The target is phosphoribosylpyrophosphate synthetase from Psychroflexus, although the sequence used may be just one domain of it.

Target sequence: MDTQTLSQKIEELKQKGYLVNYSVKDNRIVNQDEKIELKIDDLIIDDFFRFEGMSNPSDTSILYAINTENGKKGTLVEGYGVNSSISKALAEKIK

The binder is a 126-residue nanobody, which started as: DVQLVESGGGLVQAGGSLRLSCAASGFSDRWRYMYWGRQAPGKGREWVSGIDTEDGDTAYASSVKGRFTISRDNAKNTLYLQMNNLKPEDTALYYCVKSPFFSEDDLDPDDPYSYWGQGTQVTVSS

This is the structural model for those sequences.
């Protein structure tokens, strides 16, 4: 398969300086140890990508390349079309 | 701010033609794809036709292939749908969609990554 996978794109972004692994936990955007929390108003979305699951369309993911004012660039993966306040805010931010 | 504005709808007799327009503004080049959808009264949304604005590739639903032609004026950032040989079953609210992701047969109104126009009514009388 010659299309990029989610993991390959994450590795590519890491080589471009997107080193922090952000996630959504308890309706907050946090890094892996939860010592850093991002507010929607403080982040910039540099790019985003959709990756479909191989056998199940409900496994579709969206990957965000996130920048911040203090330069702690990173990635955030979510389920595509997830109906949460964070997901809606991210989708509005890319429009 | 982004904007999609459809126009060109109206009342037309079966066998007639209409040309729909969709003016897009405020979108970055990341919103690469445009397509037309329609919704008849009491029915779900139906994907009609799409275009990749980067390479010009087009696609059509089988129900309209050979009768409808999608095209784009890059200079005016305007999408067109030329509808020929119209039938009563083509009666619907027609709306344009702009998306960073291509979608075929997937008219999910809850898709948070697509922008939807307000639509223009096409009514085909027998």
């Amino acid at each position: 398969m010659d299309t990029q996978t989610l993991s390959q794109k994450i590795e590519e972004l890491k080589q471009k300086g997107y080193l922090v692994n952000y996630s959504v936990k308890d309706n907050r955007i946090v890094n892996q140890d939860e010592k850093i929390e991002l507010k929607i108003d403080d982040l910039i979305i540099d790019d985003f990508f959709r990756f479909e699951g191989m056998s199940n369309p409900s496994d579709t993911s969206i990957l965000y390349a996130i920048n911040t004012e203090n330069g702690k660039k990173g990635t955030l993966v979510e389920g595509y079309g997830v109906n949460s306040s964070i997901s809606k805010a991210l989708a509005e931010k890319i429009k | 701010d982004v904007q999609l504005v459809e126009s060109g709808g109206g009342l037309v007799q079966a066998g007639g033609s209409l040309r729909l327009s969709c003016a897009a503004s405020g979108f970055s080049d990341r919103w690469r794809y445009m397509y037309w959808g329609r919704q008849a009264p009491g029915k779900g949304r139906e994907w009609v036709s799409g275009i990749d604005t980067e390479d010009g590739d087009t696609a059509y639903a089988s129900s309209v292939k050979g009768r409808f032609t999608i095209s784009r004026d890059n200079a005016k950032n305007t999408l067109y749908l030329q509808m020929n040989n119209l039938k009563p079953e083509d009666t619907a609210l027609y709306y344009c969609v702009k998306s960073p992701f291509f979608s075929e047969d997937d008219l999910d109104p809850d898709d948070p990554y697509s922008y939807w126009g307000q639509g223009t009514q096409v009514t085909v009388s027998s």

The site on the target comprised strand residues Ile45, Phe48, Arg50, Ile62 and Tyr64, helix residues Ser87, Lys88, Ala91, Lys93 and Ile94, and loop residues Tyr80, Gly81, Val82 and Lys95. Numbering runs sequentially along each chain and follows no antibody scheme.

All structures and binding outcomes here were computed, and none was measured. Each variant was built on the best design so far, called the baseline, and compared with it.

## Variant 1: D111G

The sequence containing D111G, in CDR3, was predicted to bind the target more loosely than the starting design. The change removed a negative charge and freed the backbone, but neither design had a reliable placement on the target, so contacts could not explain the result.

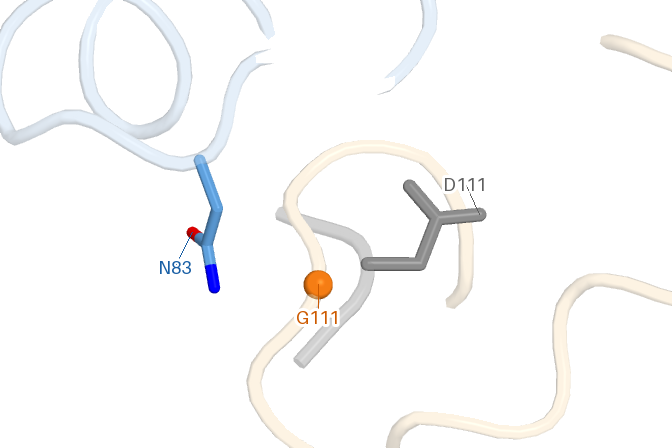
D111G is shown near target Asn83, with the old binder laid onto the new pose, the old side chain in gray, the new residue in orange and the target in blue. Dashes in these pictures mark polar contacts in a single prediction; the description keeps to bonds found in a majority of the models.

## Variant 2: P112D

In the P112D variant, the modelled association with the target was weaker than in the baseline. A rigid, nonpolar CDR3 residue had given way to a charged one. The binding geometry remained uncertain, and the starting design was kept.

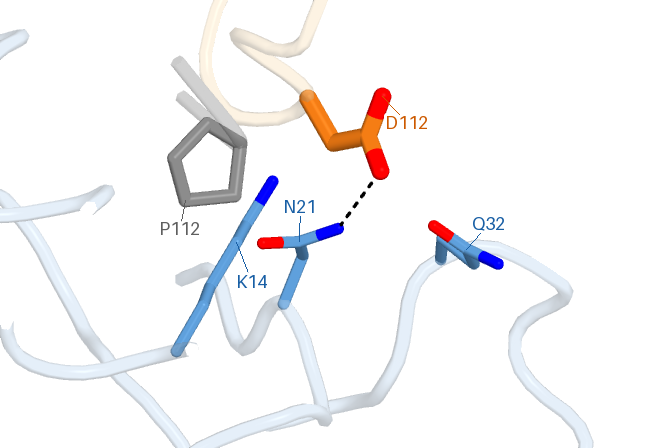
P112D is shown with target Lys14, Asn21 and Gln32, with the old binder superimposed on the new pose.

## Variant 3: D111I

With D111I, the complex was predicted to form less readily, and the change was dropped. A branched hydrophobic residue had now lost ground here, as glycine had. This suggested that the aspartate itself was useful, though there was no trustworthy pose to show how.

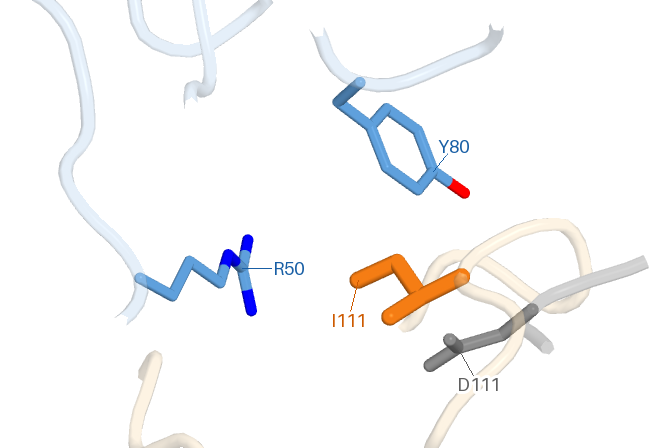
D111I is shown with target Arg50 and Tyr80.

## Variant 4: S114F

The sequence containing S114F bound the target more tightly in the prediction and became the baseline. For the first time, the nanobody had a credible placement. The new CDR3 phenylalanine only grazed target Arg50 and Tyr80, so direct packing explained little of the gain. The ring may instead have helped the loop adopt a suitable shape.

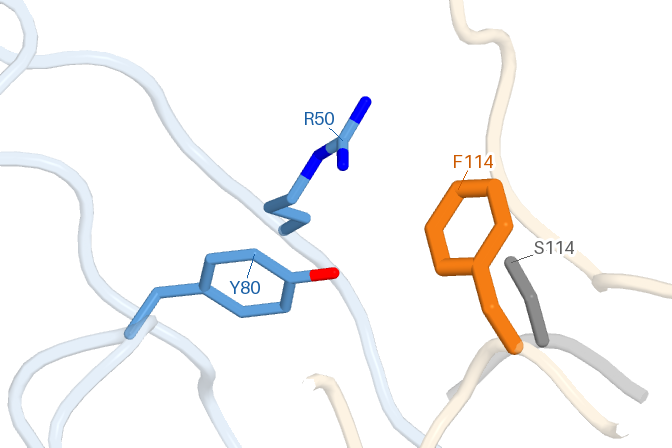
S114F is shown beside target Arg50 and Tyr80.

## Variant 5: Y113R

In the Y113R variant, predicted binding was far weaker than in the baseline. Tyr113 of CDR3 had rested against target Ile62, Tyr80 and Ala91 and hydrogen-bonded to target Tyr64. With arginine, the binder could no longer be placed reliably. A flexible, charged side chain probably suited this largely nonpolar patch poorly.

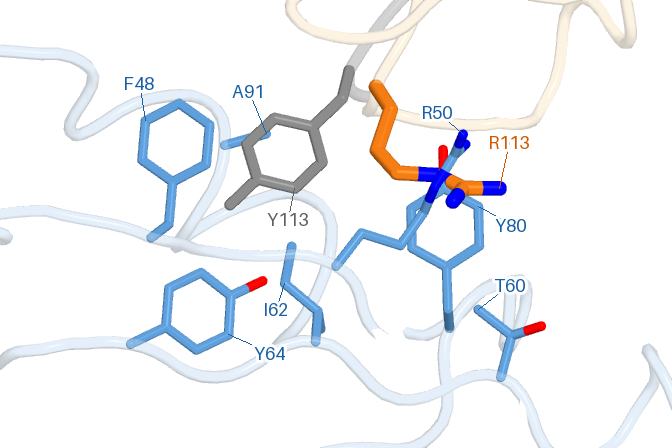
Y113R is laid onto the earlier design's pose, among target residues including Ile62, Tyr64, Tyr80 and Ala91.

## Variant 6: W31M

With W31M, in CDR1, the complex was expected to form more readily, and the change was carried forward. Tryptophan had packed against target Ile94, whereas methionine lay against Lys95. Next door, binder Arg30 gave up a salt bridge to target Asp47 and gained hydrogen bonds to the target backbone at Ile45, Lys93 and Ile94. The benefit may therefore have been indirect, with the slimmer side chain letting its neighbor reposition.

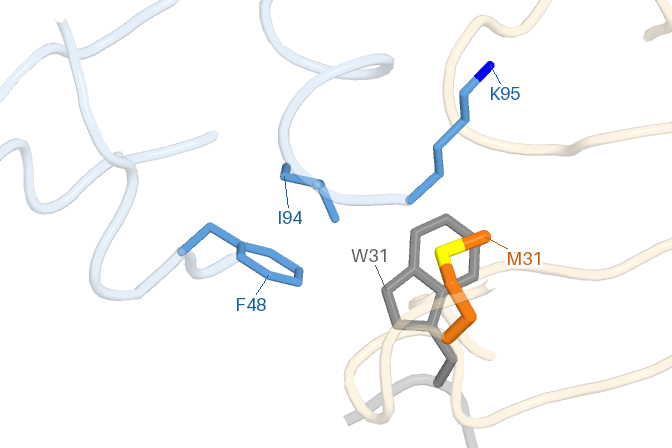
W31M is shown with target Phe48, Ile94 and Lys95.

## Variant 7: P112F

The sequence containing P112F was computed to bind more tightly, and the change joined S114F and W31M in the baseline. Proline had made only glancing contact with target Asn83, Lys88 and Ala91. Phenylalanine settled against Gly81, Val82, Ser87, Lys88 and Ala91, apparently filling space between the target's loop and helix that proline could not reach.

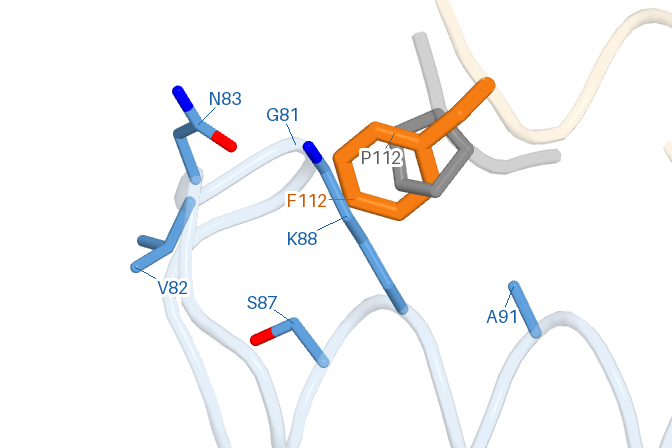
P112F is shown with target Gly81, Val82, Asn83, Ser87, Lys88 and Ala91.

## Variant 8: F112D

In the F112D variant, the modelled hold on the target was far weaker than in the baseline. Aspartate stayed against target Lys88 and formed a salt bridge with it, but lost the rest of the ring's packing. An ion pair that competes with water was probably a poor trade for that broad contact.

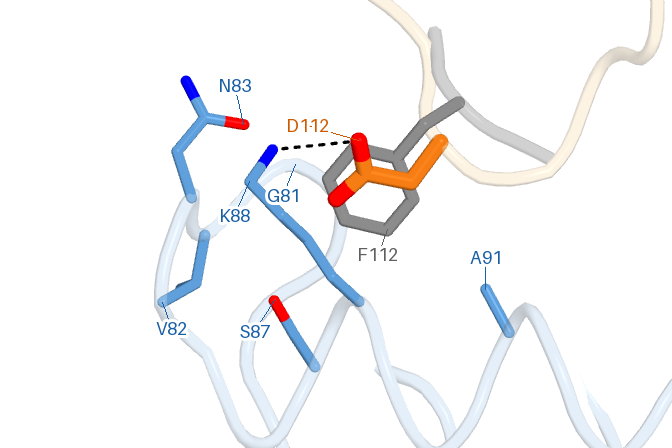
F112D is shown with target Lys88 and nearby Gly81, Val82, Asn83, Ser87 and Ala91.

## Variant 9: F114Q

With F114Q, the complex was predicted to form less readily, so Phe114 stayed. Its light touch on target Arg50 and Tyr80 disappeared, and glutamine found no lasting partner. Binder Tyr115 also lost its hydrogen bond to the backbone of target Ala91 and its contact with Lys95, consistent with a role for Phe114 in shaping the loop.

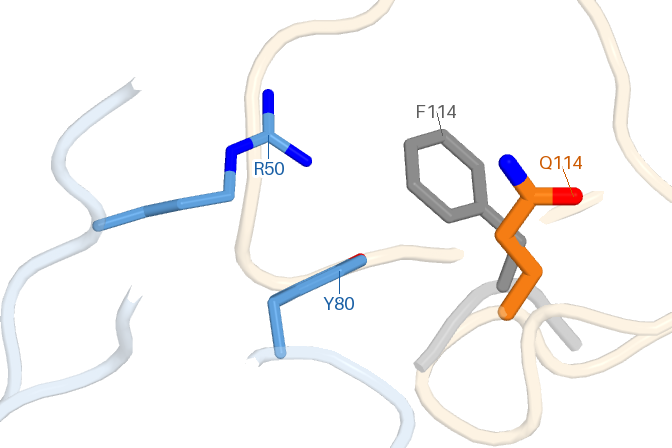
F114Q is shown with target Arg50 and Tyr80.

## Variant 10: D111F

The sequence containing D111F was predicted to bind far more loosely. Asp111 had both hydrogen-bonded to and leaned on target Tyr80. Phenylalanine touched Tyr80 and Ile62 but could not supply that bond. Elsewhere, binder Phe101 lost contact with target Tyr80, binder Phe112 left target Gly81, and binder Arg30 lost its bond to the target's Ile94 backbone. The added bulk seemed to disturb the surrounding fit.

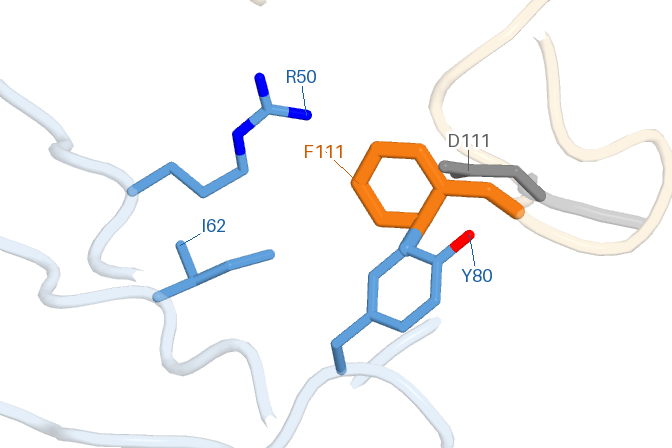
D111F is shown with target Arg50, Ile62 and Tyr80.

## Variant 11: D111E

In the D111E variant, computed binding was far weaker than in the baseline. Glutamate kept the charge, along with the hydrogen bond and packing to target Tyr80, and only the bond from binder Tyr115 to the target's Ala91 backbone was lost. The contacts did not explain so large a drop, although the extra methylene may have strained the loop.

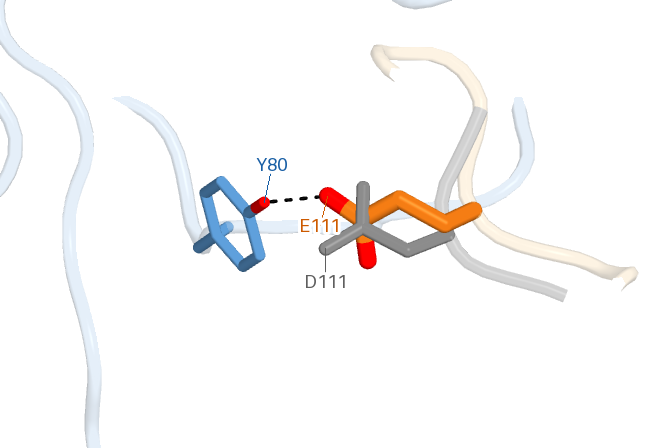
D111E is shown beside target Tyr80.

## Variant 12: Y113K

With Y113K, the complex was expected to form far less readily. Lysine still touched target Tyr80, but lost Ile62, Ala91 and the hydrogen bond to Tyr64. The binder shifted, its Arg30 losing bonds to the target backbone at Lys93 and Ile94, and its Phe112 parting from target Gly81. Together with the arginine result, this suggested that Tyr113 helped anchor the whole pose.

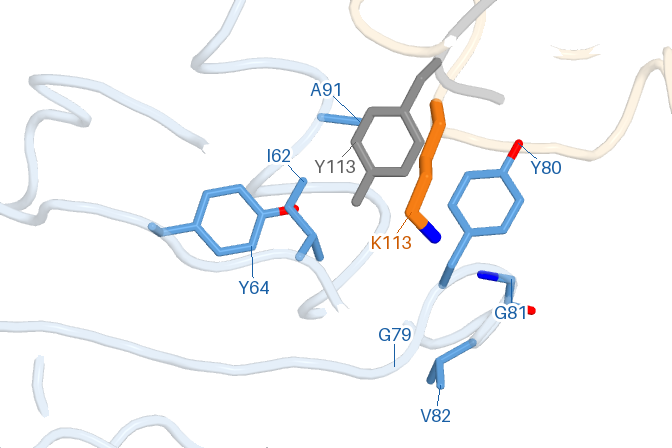
Y113K is shown among target residues including Ile62, Tyr64, Tyr80, Gly81 and Ala91.

## Variant 13: P100E

The sequence containing P100E bound far more loosely in the prediction. Pro100 of CDR3 had sat against target Phe48 and Ile94, and with glutamate no dependable pose emerged. The change both brought a charge to a hydrophobic patch and released a backbone constraint, and either could have contributed.

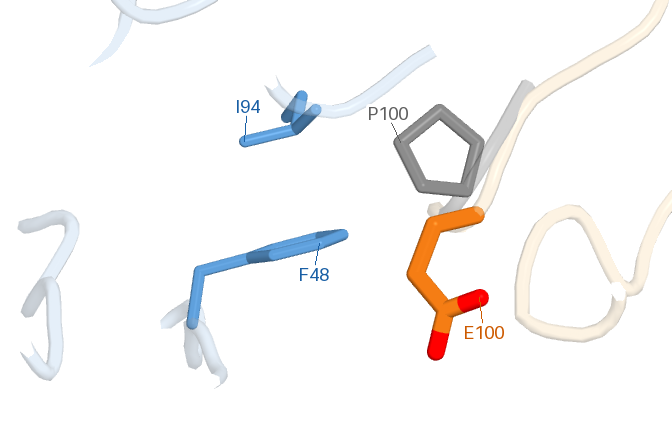
P100E is shown with target Phe48 and Ile94.

## Variant 14: M31E

In the M31E variant, the predicted association was weaker than in the baseline. Glutamate lay against target Lys95, as methionine had, but formed no salt bridge despite the opposite charges. Binder Tyr115 also lost its bond to the target's Ala91 backbone. Methionine may have been the better match for the hydrocarbon stem of the lysine.

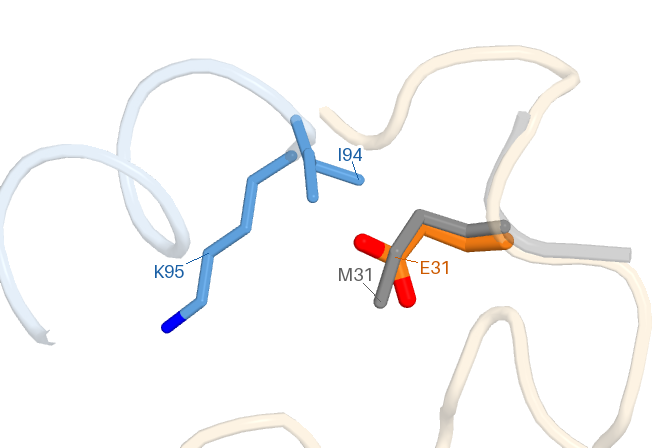
M31E is shown with target Ile94 and Lys95.

## Variant 15: S28T

With S28T, in CDR1, the modelled complex formed less readily, and serine was retained. Threonine preserved the hydrogen bond to the backbone of target Ile94 and added both packing and a backbone-to-backbone hydrogen bond with Lys95. Binder Tyr115 again lost its bond to target Ala91. This mix of gains and losses did not clearly account for the decline.

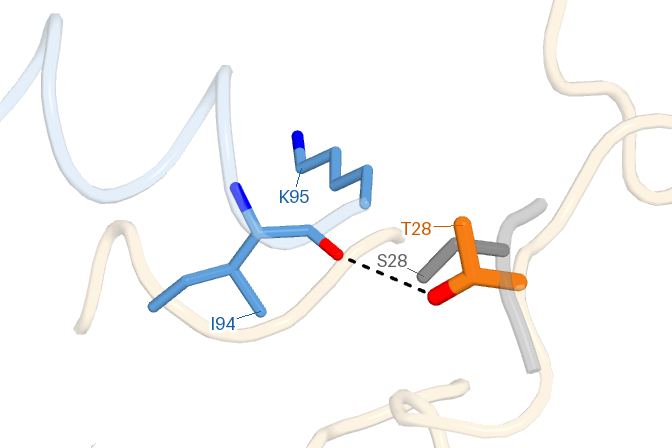
S28T is shown beside target Ile94 and Lys95.

## Variant 16: D111S

The sequence containing D111S was computed to bind far more loosely. Serine hydrogen-bonded to target Tyr80 but no longer packed against it. Neighboring binder Phe112 picked up target Asn83 while losing Gly81, Val82 and Ala91. A hydrogen bond alone thus seemed insufficient, and the changes tried at this position pointed to a need for aspartate's particular length and charge.

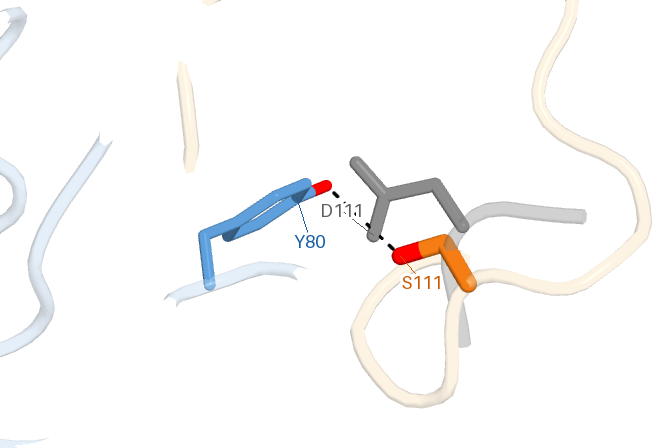
D111S is shown with target Tyr80.

## Variant 17: F112Y

In the F112Y variant, predicted binding was stronger than in the baseline, and the change was adopted. Tyrosine kept the ring's contacts with target Gly81, Val82, Ser87, Lys88 and Ala91 and added a hydrogen bond to the Val82 backbone, the likely source of the gain. The bond from binder Tyr115 to target Ala91 disappeared here too, which cast doubt on its loss as the sole cause of earlier setbacks.

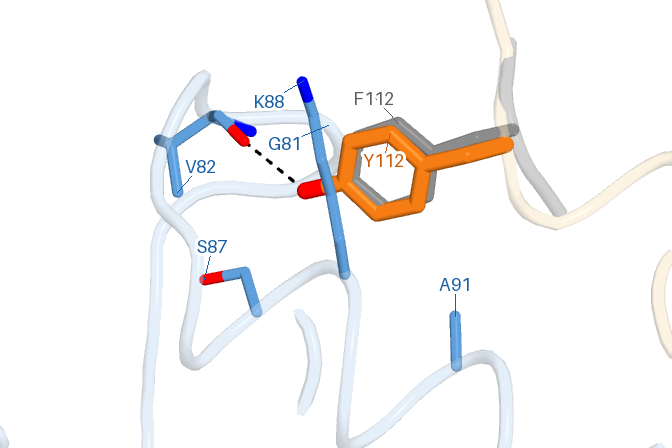
F112Y is shown with target Gly81, Val82, Ser87, Lys88 and Ala91.

## Variant 18: F101E

With F101E, the complex was predicted to form far less readily. Phe101 of CDR3 had nestled among target Phe48, Arg50, Ile62 and Tyr80, and the glutamate variant had no reliable placement. Although Arg50 offered a positive charge, this patch appeared to favor a broad nonpolar ring over a carboxylate.

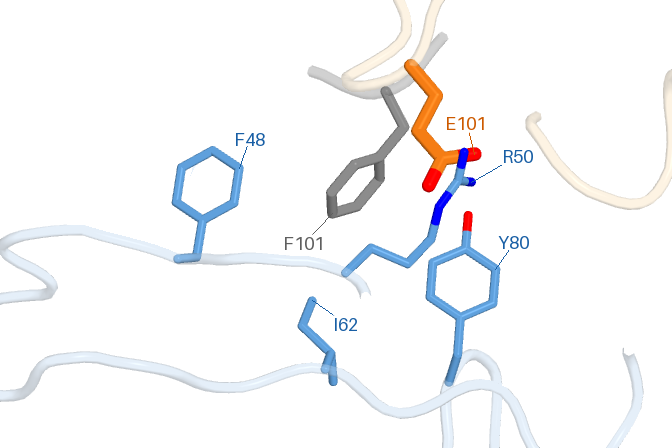
F101E is laid onto the earlier design's pose, with target Phe48, Arg50, Ile62 and Tyr80.

## The design and its interface

The best design overall was variant 17, which carried W31M+P112Y+S114F relative to the start. It was predicted to bind far better than the starting nanobody, and its interface was modelled with confidence.

Final sequence: DVQLVESGGGLVQAGGSLRLSCAASGFSDRMRYMYWGRQAPGKGREWVSGIDTEDGDTAYASSVKGRFTISRDNAKNTLYLQMNNLKPEDTALYYCVKSPFFSEDDLDPDDYYFYWGQGTQVTVSS

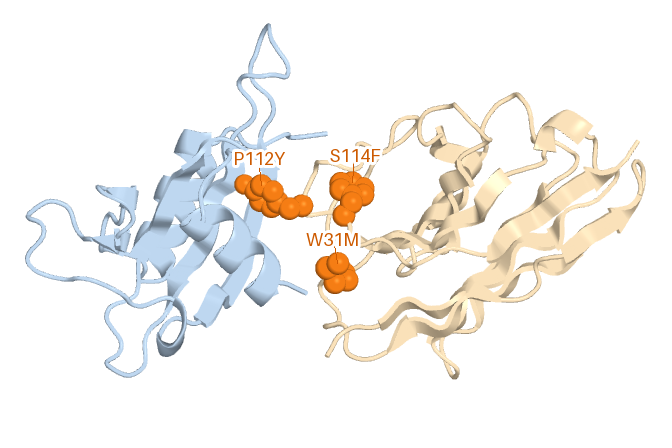
The whole final complex is shown with the target in pale blue, the binder in pale orange and the side chains that differ from the start as orange spheres.

The predictions favored a CDR3 that presented rings to the target's nonpolar surfaces. Binder Pro100 covered target Phe48 and Ile94, while binder Phe101 sat among target Phe48, Arg50, Ile62 and Tyr80. Tyrosine suited binder positions 112 and 113, where it combined packing with hydrogen bonds to the target's Val82 backbone and Tyr64, respectively. At binder position 111, facing target Tyr80, aspartate outperformed glycine, isoleucine, phenylalanine, glutamate and serine. Position 114 favored phenylalanine over serine or glutamine despite little direct contact.

In CDR1, the predictions preferred serine to threonine at position 28 and methionine to tryptophan or glutamate at 31. Binder Arg30 bonded to the target backbone at Ile45 and Lys93 and lay against Phe48 and Ile94. Binder Val2 and Tyr115 met target Lys95, and the backbone of binder Phe102 bonded to target Arg50. Positions 2, 30, 102 and 115 were never varied, so their preferences remained unknown.

Above all, the predictions argued against charged replacements for the rings at binder positions 100, 101, 112 and 113, even with an opposite charge nearby. They also gave reason to avoid the seemingly conservative D111E and S28T, where a single extra carbon preserved the local contacts yet weakened the modelled binding.